The target was the CopZ zinc binding domain-containing protein from Nitrosomonas.

Target sequence: MNCKTCGKDLGLGPRYVLLDETQICLWRAPDAMPEVNIGEAAILGYYCCEQHAIEAASSYLTLAGAEATWPDVLPIENCGICKESFNTNLWHKVLTLSKERGHVEKPEIINNKYVARFCQKCNPVV

Starting minibinder sequence: RDYREWIRELAERQERLGLMTRADRERVEELVRDPDGLTDPAGYAAYLEIQQRAVARQRRQIASSGGKISDEQLAAYLEDRDELRAELEELQ

The predicted pose of the binder on its target:
Amino acid sequence: MNCKTCGKDLGLGPRYVLLDETQICLWRAPDAMPEVNIGEAAILGYYCCEQHAIEAASSYLTLAGAEATWPDVLPIENCGICKESFNTNLWHKVLTLSKERGHVEKPEIINNKYVARFCQKCNPVV
Amino acid sequence: RDYREWIRELAERQERLGLMTRADRERVEELVRDPDGLTDPAGYAAYLEIQQRAVARQRRQIASSGGKISDEQLAAYLEDRDELRAELEELQ
């Protein structure tokens, strides 16, 4: 597979994956660790380096009228579009950046970051 | 509401679904057995990293299967979500 930005062959080495997904965070107690679950997920592209992945994320955010907020996983998060807070116990859209290596069918996940979260009012048209 | 038992059950389910390695699930068990395992900052951080990997694997399974959660997984999430929503609404 090749970097969507520059066409570099990615092989089995480290690569970045940009994903558009829906997520729900289930909190059993106010200060407890959440159970995070994915409802839908689509790969937007593979990239050879973080710079190209961030450029792609910026393009997606611009089309959505949004900004990167680099959120954690919290009970209440701010929307990347309207900046209003919302409850993550409800299904909501997330732009996600993952780093992985190995075969695409069984990748080793190196790390994962969230670029932005979107409230239900600002759900982008699918 | 045994928070530590809930974490154990979650990790066991994640392993059965192919979302968590046996090594990571055993590490979660160690953290849960230790009275201070999840309140200690290093233990908490280790648990979060394990969960981040499991969630990342879940999103890859879903992306590979046509981009949707299974009906079984959805039913489980909706049941949990509805219970939590009702509790939150009672507090308001």

Every structure and every verdict on binding below came from computed predictions of the interface, not from measurement.

The first round tried K68→F in a binder loop, and predicted affinity fell sharply. The lysine had only grazed the target's G39 and E40, and the variant could not be placed reliably. A hydrophobic ring may have been a poor substitute for a flexible, positive side chain beside a glutamate.

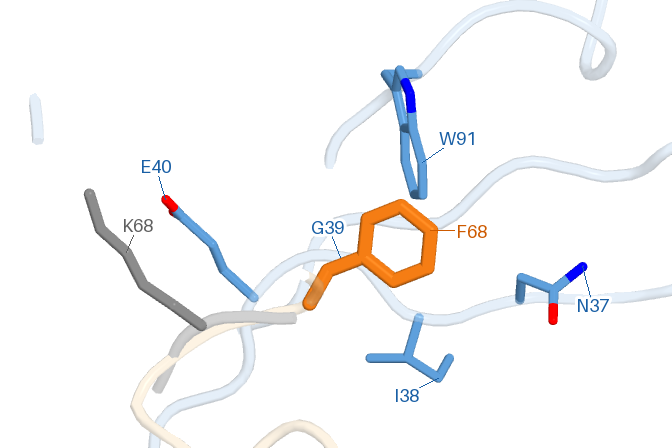
K68→F overlaid on the earlier pose near target residues G39 and E40, with the old side chain gray, the new one orange and the target's residues blue. In every panel, a dashed line is a polar contact in that particular model; only those that persist from model to model count as bonds in the text.

With A56→L, in helix 3, the design was predicted to bind far worse. The alanine had rested against the target's I109, and no convincing complex emerged with leucine. There was probably too little room for the larger side chain.

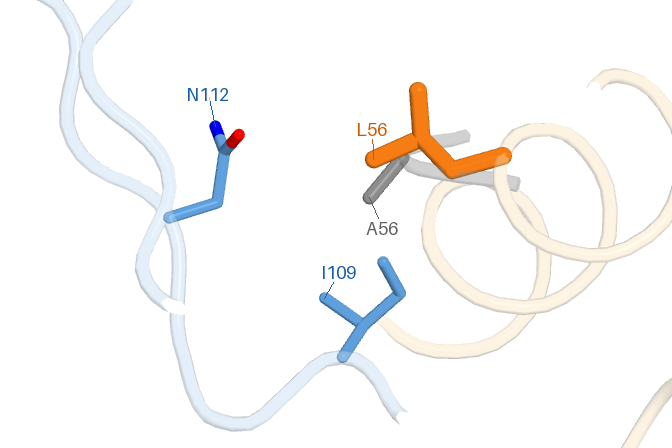
A56→L overlaid on the earlier pose, beside target residues I109 and N112.

Round three, R59→Y on the same helix, was predicted to destabilize the complex severely. The arginine had lain against the target's L19, I38 and T96, with a salt bridge to E21 and hydrogen bonds to N112 and Y114. The variant's position was uncertain, but a broad, rigid ring may have fitted badly among so many neighbors.

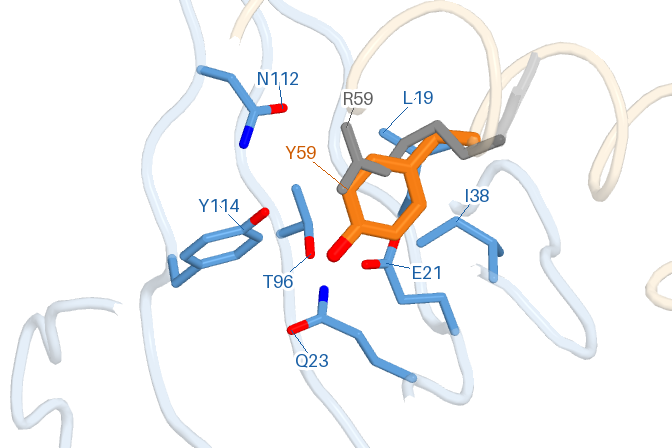
R59→Y overlaid on the earlier pose, among target residues L19, E21, I38 and Y114.

Next came R53→L/R60→N, also in helix 3, which was expected to be a weaker binder. R53 had hardly reached the target's I109, whereas R60 had formed a salt bridge with its E100, bonded to its V104 backbone and touched its P107. Shortening R60 was the likelier cause, though the paired mutations and an unreliable model left that open.

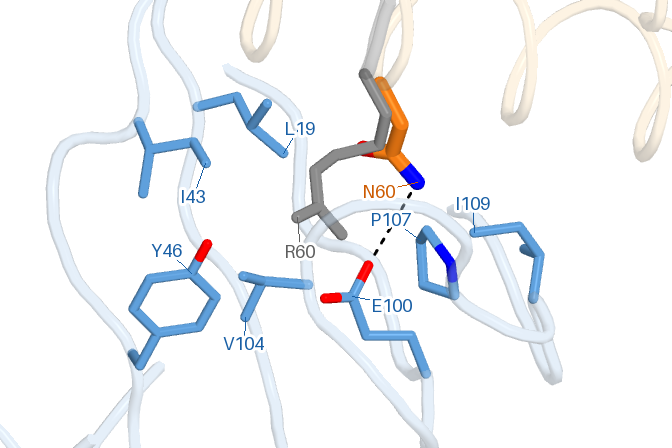
R60→N with target residues E100, V104 and P107.

Predicted affinity also fell with L10→F/Y77→R. In helix 1, L10 had touched the target's E35, and in helix 4, Y77 had leaned on the target's N37 and W91. The variant had no dependable placement, and neither mutation could be singled out.

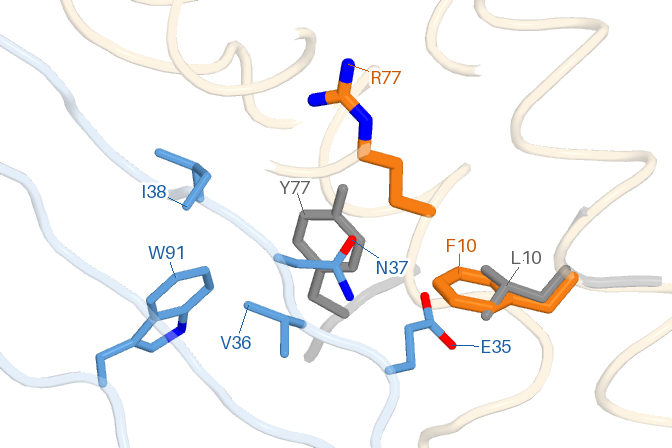
L10→F/Y77→R overlaid on the earlier pose, near target residues E35, N37 and W91.

Round six, Q52→A in helix 3, left predicted affinity about level. The glutamine had touched the target's N112 and hydrogen-bonded to its backbone, while alanine made no lasting contact. That bond therefore seemed dispensable. The starting sequence remained the working design.

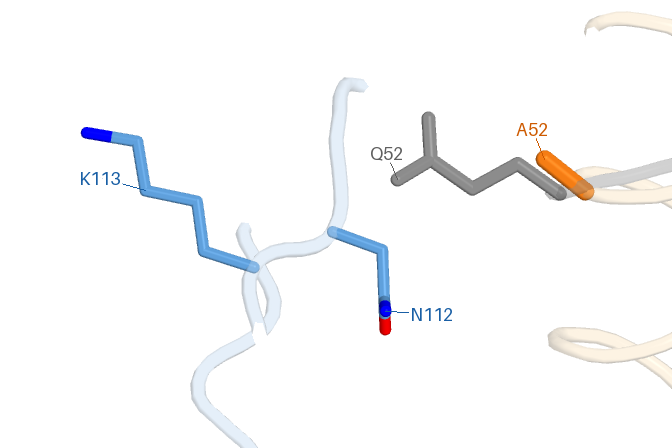
Q52→A beside target residues N112 and K113.

The pair Q52→N/I69→K was predicted to bind better and became the working design. Like alanine, asparagine gave up the contact with the target's N112. In the binder's loop, I69 had sat against the target's G39, sharing a backbone hydrogen bond, and K69 bonded to the target's I38 backbone instead. A long polar side chain plausibly suited the exposed backbone of this strand, although neither mutation was tested alone.

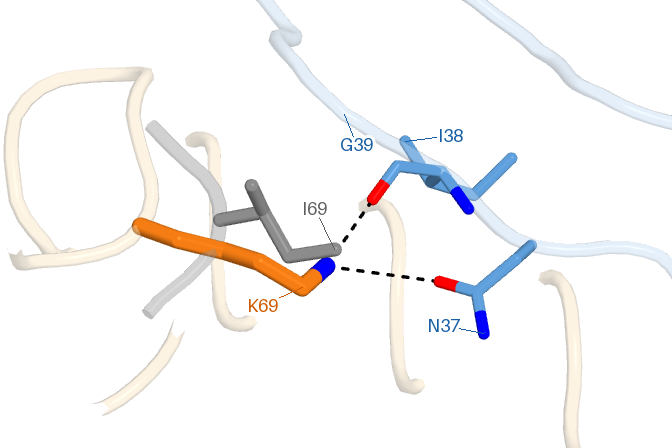
I69→K alongside target residues N37, I38 and G39.

Round eight combined Q51→L/K68→F, and the result was expected to be a much weaker binder. Q51, in helix 3, had had no consistent partner, while K68 had by now settled against the target's E40. No trustworthy complex was found. The echo of round one cast suspicion on the phenylalanine without clearing the leucine.

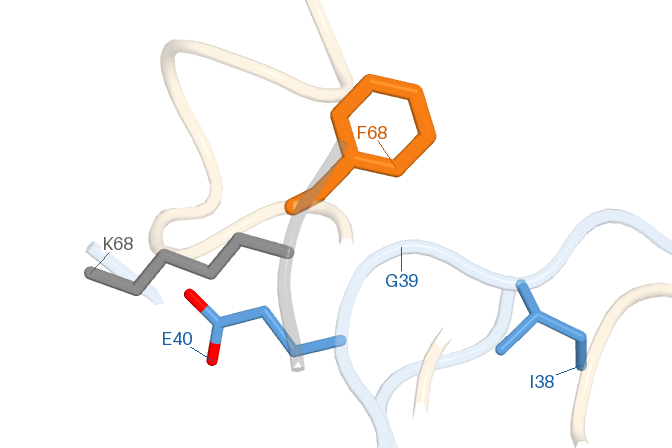
K68→F overlaid on the earlier pose, next to target residues I38, G39 and E40.

Predicted affinity dropped steeply with R59→E/I62→N. The binder's R59 had paired with the target's E21, and its I62 had covered the target's I38, E40 and A41. The variant could not be positioned with confidence. An acid facing E21 could have been repelled, and a polar asparagine could have spoiled the hydrophobic packing.

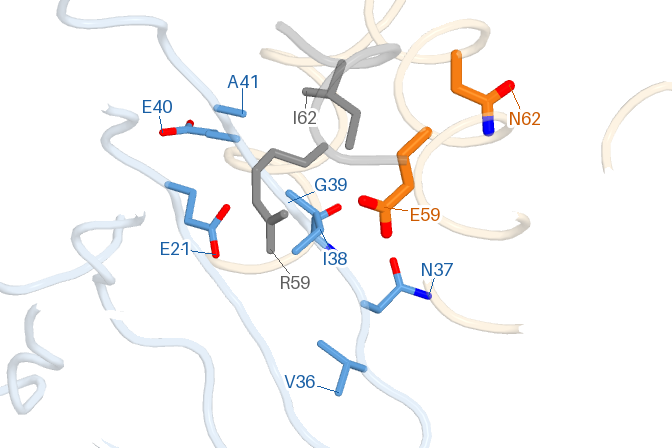
R59→E/I62→N overlaid on the earlier pose, with target residues E21, I38, E40 and A41.

In round ten, L48→W in helix 3 was predicted to stabilize the complex, and it was kept. Leucine had reached only the target's M33, whereas tryptophan also met P34 and V73. The wide ring apparently covered more of this hydrophobic patch. Elsewhere, the binder's W6 regained a contact with the target's E35 that had lapsed in round seven.

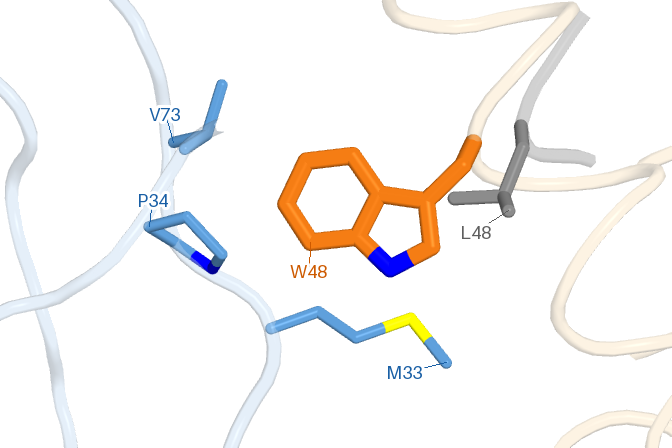
L48→W with target residues M33, P34 and V73.

K69→L/L84→Y was predicted to bind worse. In the loop, leucine lost the lysine's hydrogen bonds to the target's N37 and I38 backbone and merely brushed G39. In helix 4, L84 had touched the target's L26 and R28, while tyrosine kept only R28, adding a hydrogen bond to it. The lost loop bonds offered one explanation, but this round could not separate the two mutations.

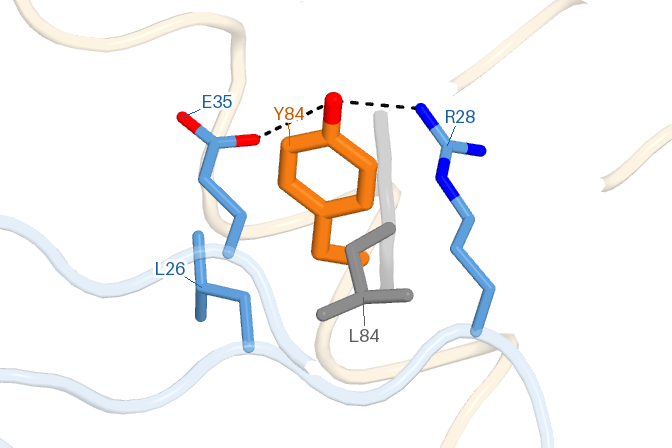
L84→Y near target residues L26, R28 and E35, with the old binder overlaid on the new pose.

Round twelve tried L84→Y alone, and predicted affinity rose. This time the tyrosine lay across the target's L26, W27 and R28 and hydrogen-bonded to the W27 backbone, probably benefiting from both its ring and its hydroxyl. It joined the working design, and the comparison pointed to K69→L as the liability in the previous round.

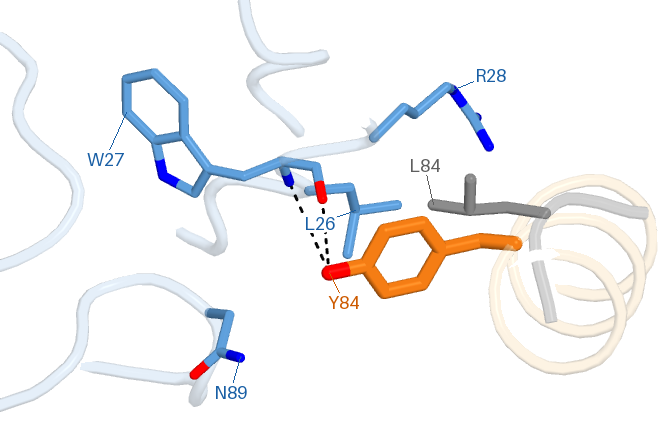
L84→Y beside target residues L26, W27 and R28.

The variant R13→N/L88→Y was expected to be a weaker binder. In helix 1, asparagine gave up the arginine's faint contact with the target's E35. In helix 4, tyrosine reached the target's W27 and A29, where leucine had had no regular partner. Other packing appeared too, while the binder's R59 lost its bond to the target's Y114. These mixed changes did not clearly explain the result.

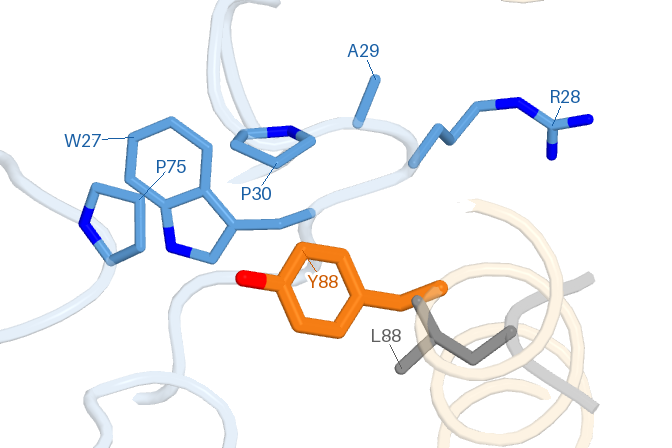
L88→Y near target residues W27 and A29, with the old binder overlaid on the new pose.

On its own, Y77→R was predicted to destabilize the complex. Arginine still touched the target's N37 but no longer its W91, and the binder's K69 and Y84 lost their bonds to the target's I38 and W27 backbones. The aromatic ring may have helped to seat helix 4 and the neighboring loop.

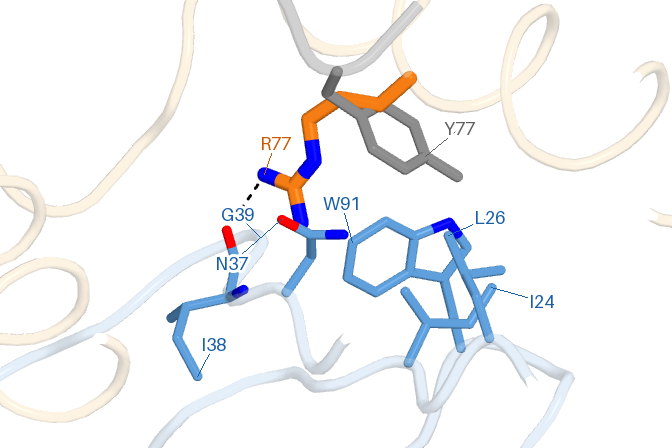
Y77→R among target residues L26, N37 and W91.

Round fifteen brought W48→Y/R59→A, which was predicted to bind better and was carried forward. Y48 kept the target's M33 and V73, let go of P34 and added a hydrogen bond to D72. A59 touched only the target's E21, giving up the arginine's salt bridge and hydrogen bonds. Meanwhile, the binder's Y44 and Q51 gained contacts with the target's M33, and the backbone of its N52 bonded to the target's N112. Helix 3 may have settled more comfortably, but the credit could not be divided. For all its contacts, the arginine was evidently not essential here.

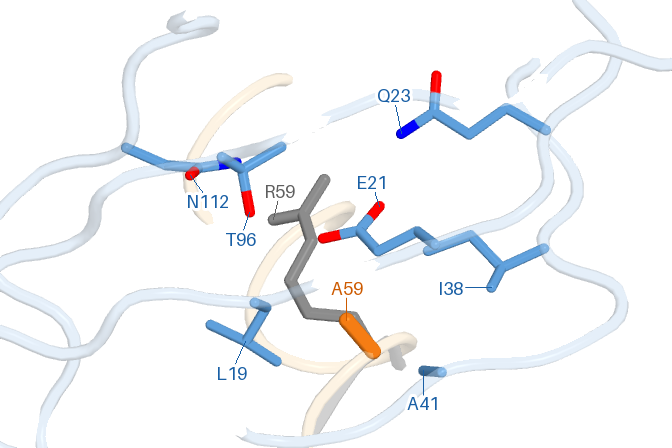
R59→A among target residues L19, E21, I38 and N112.

Predicted affinity scarcely moved with Q58→Y/G67→W, and the pair was not kept. In helix 3, tyrosine still touched the target's I38 but traded the glutamine's bonds to the V36 and I38 backbones for one to N37. In the loop, tryptophan lost the glycine's backbone bond with the target's A41. New packing by the binder's R60 and A63 may have offset the losses.

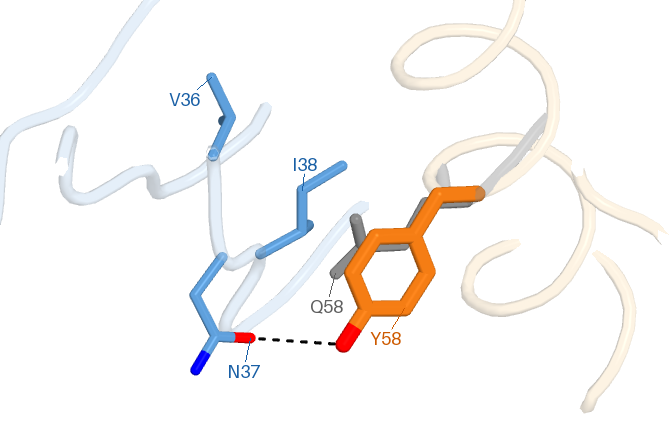
Q58→Y alongside target residues V36, N37 and I38.

With R85→Y, in helix 4, the design was predicted to bind about as well as before. Neither side chain held a contact with the target, which probably explained the indifference, and the working design stayed as it was.

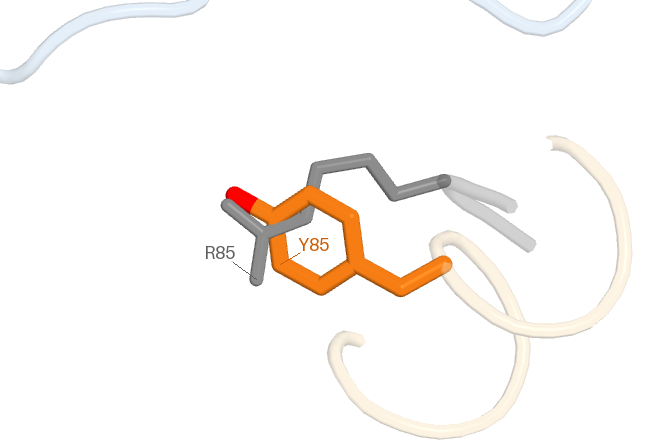
R85→Y with the old binder overlaid on the new pose and no target residue close enough to draw.

The best design was therefore the one from round fifteen, carrying L48→Y/Q52→N/R59→A/I69→K/L84→Y relative to the start. Its interface was modelled with confidence, and it was expected to be a far stronger binder than the original.

Final sequence: RDYREWIRELAERQERLGLMTRADRERVEELVRDPDGLTDPAGYAAYYEIQNRAVARQARQIASSGGKKSDEQLAAYLEDRDEYRAELEELQ

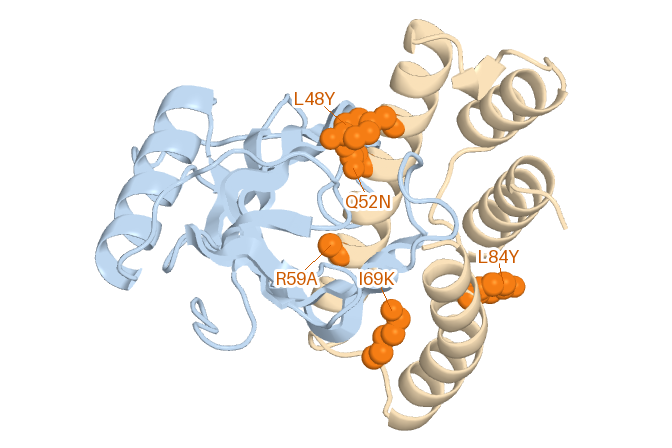
The whole final complex, with the target pale blue, the binder pale orange and the side chains that differ from the start as orange spheres.

Taken together, the predictions favored a binder that laid helix 3 along the target's strands, with aromatic side chains around the target's M33. At binder position 48, tryptophan improved on leucine, and tyrosine, which also reached the target's D72, did better still when paired with alanine at 59. Farther along the helix, the favored design kept a small residue at 56 against the target's I109, an arginine at 60 facing its E100, and a hydrophobic residue at 62 over its I38. In the binder's loop, lysines were preferred at 68, beside the target's E40, and at 69, bonded to the target's backbone. Helix 4 did best with tyrosines at 77 and 84, which ended up against the target's N37 and R28.

The predictions argued against leucine at binder positions 56 and 69, tyrosine at 59, phenylalanine at 68 and arginine at 77. Glutamate at 59 and asparagine at 60 or 62 were also suspect, though each was seen only alongside another mutation.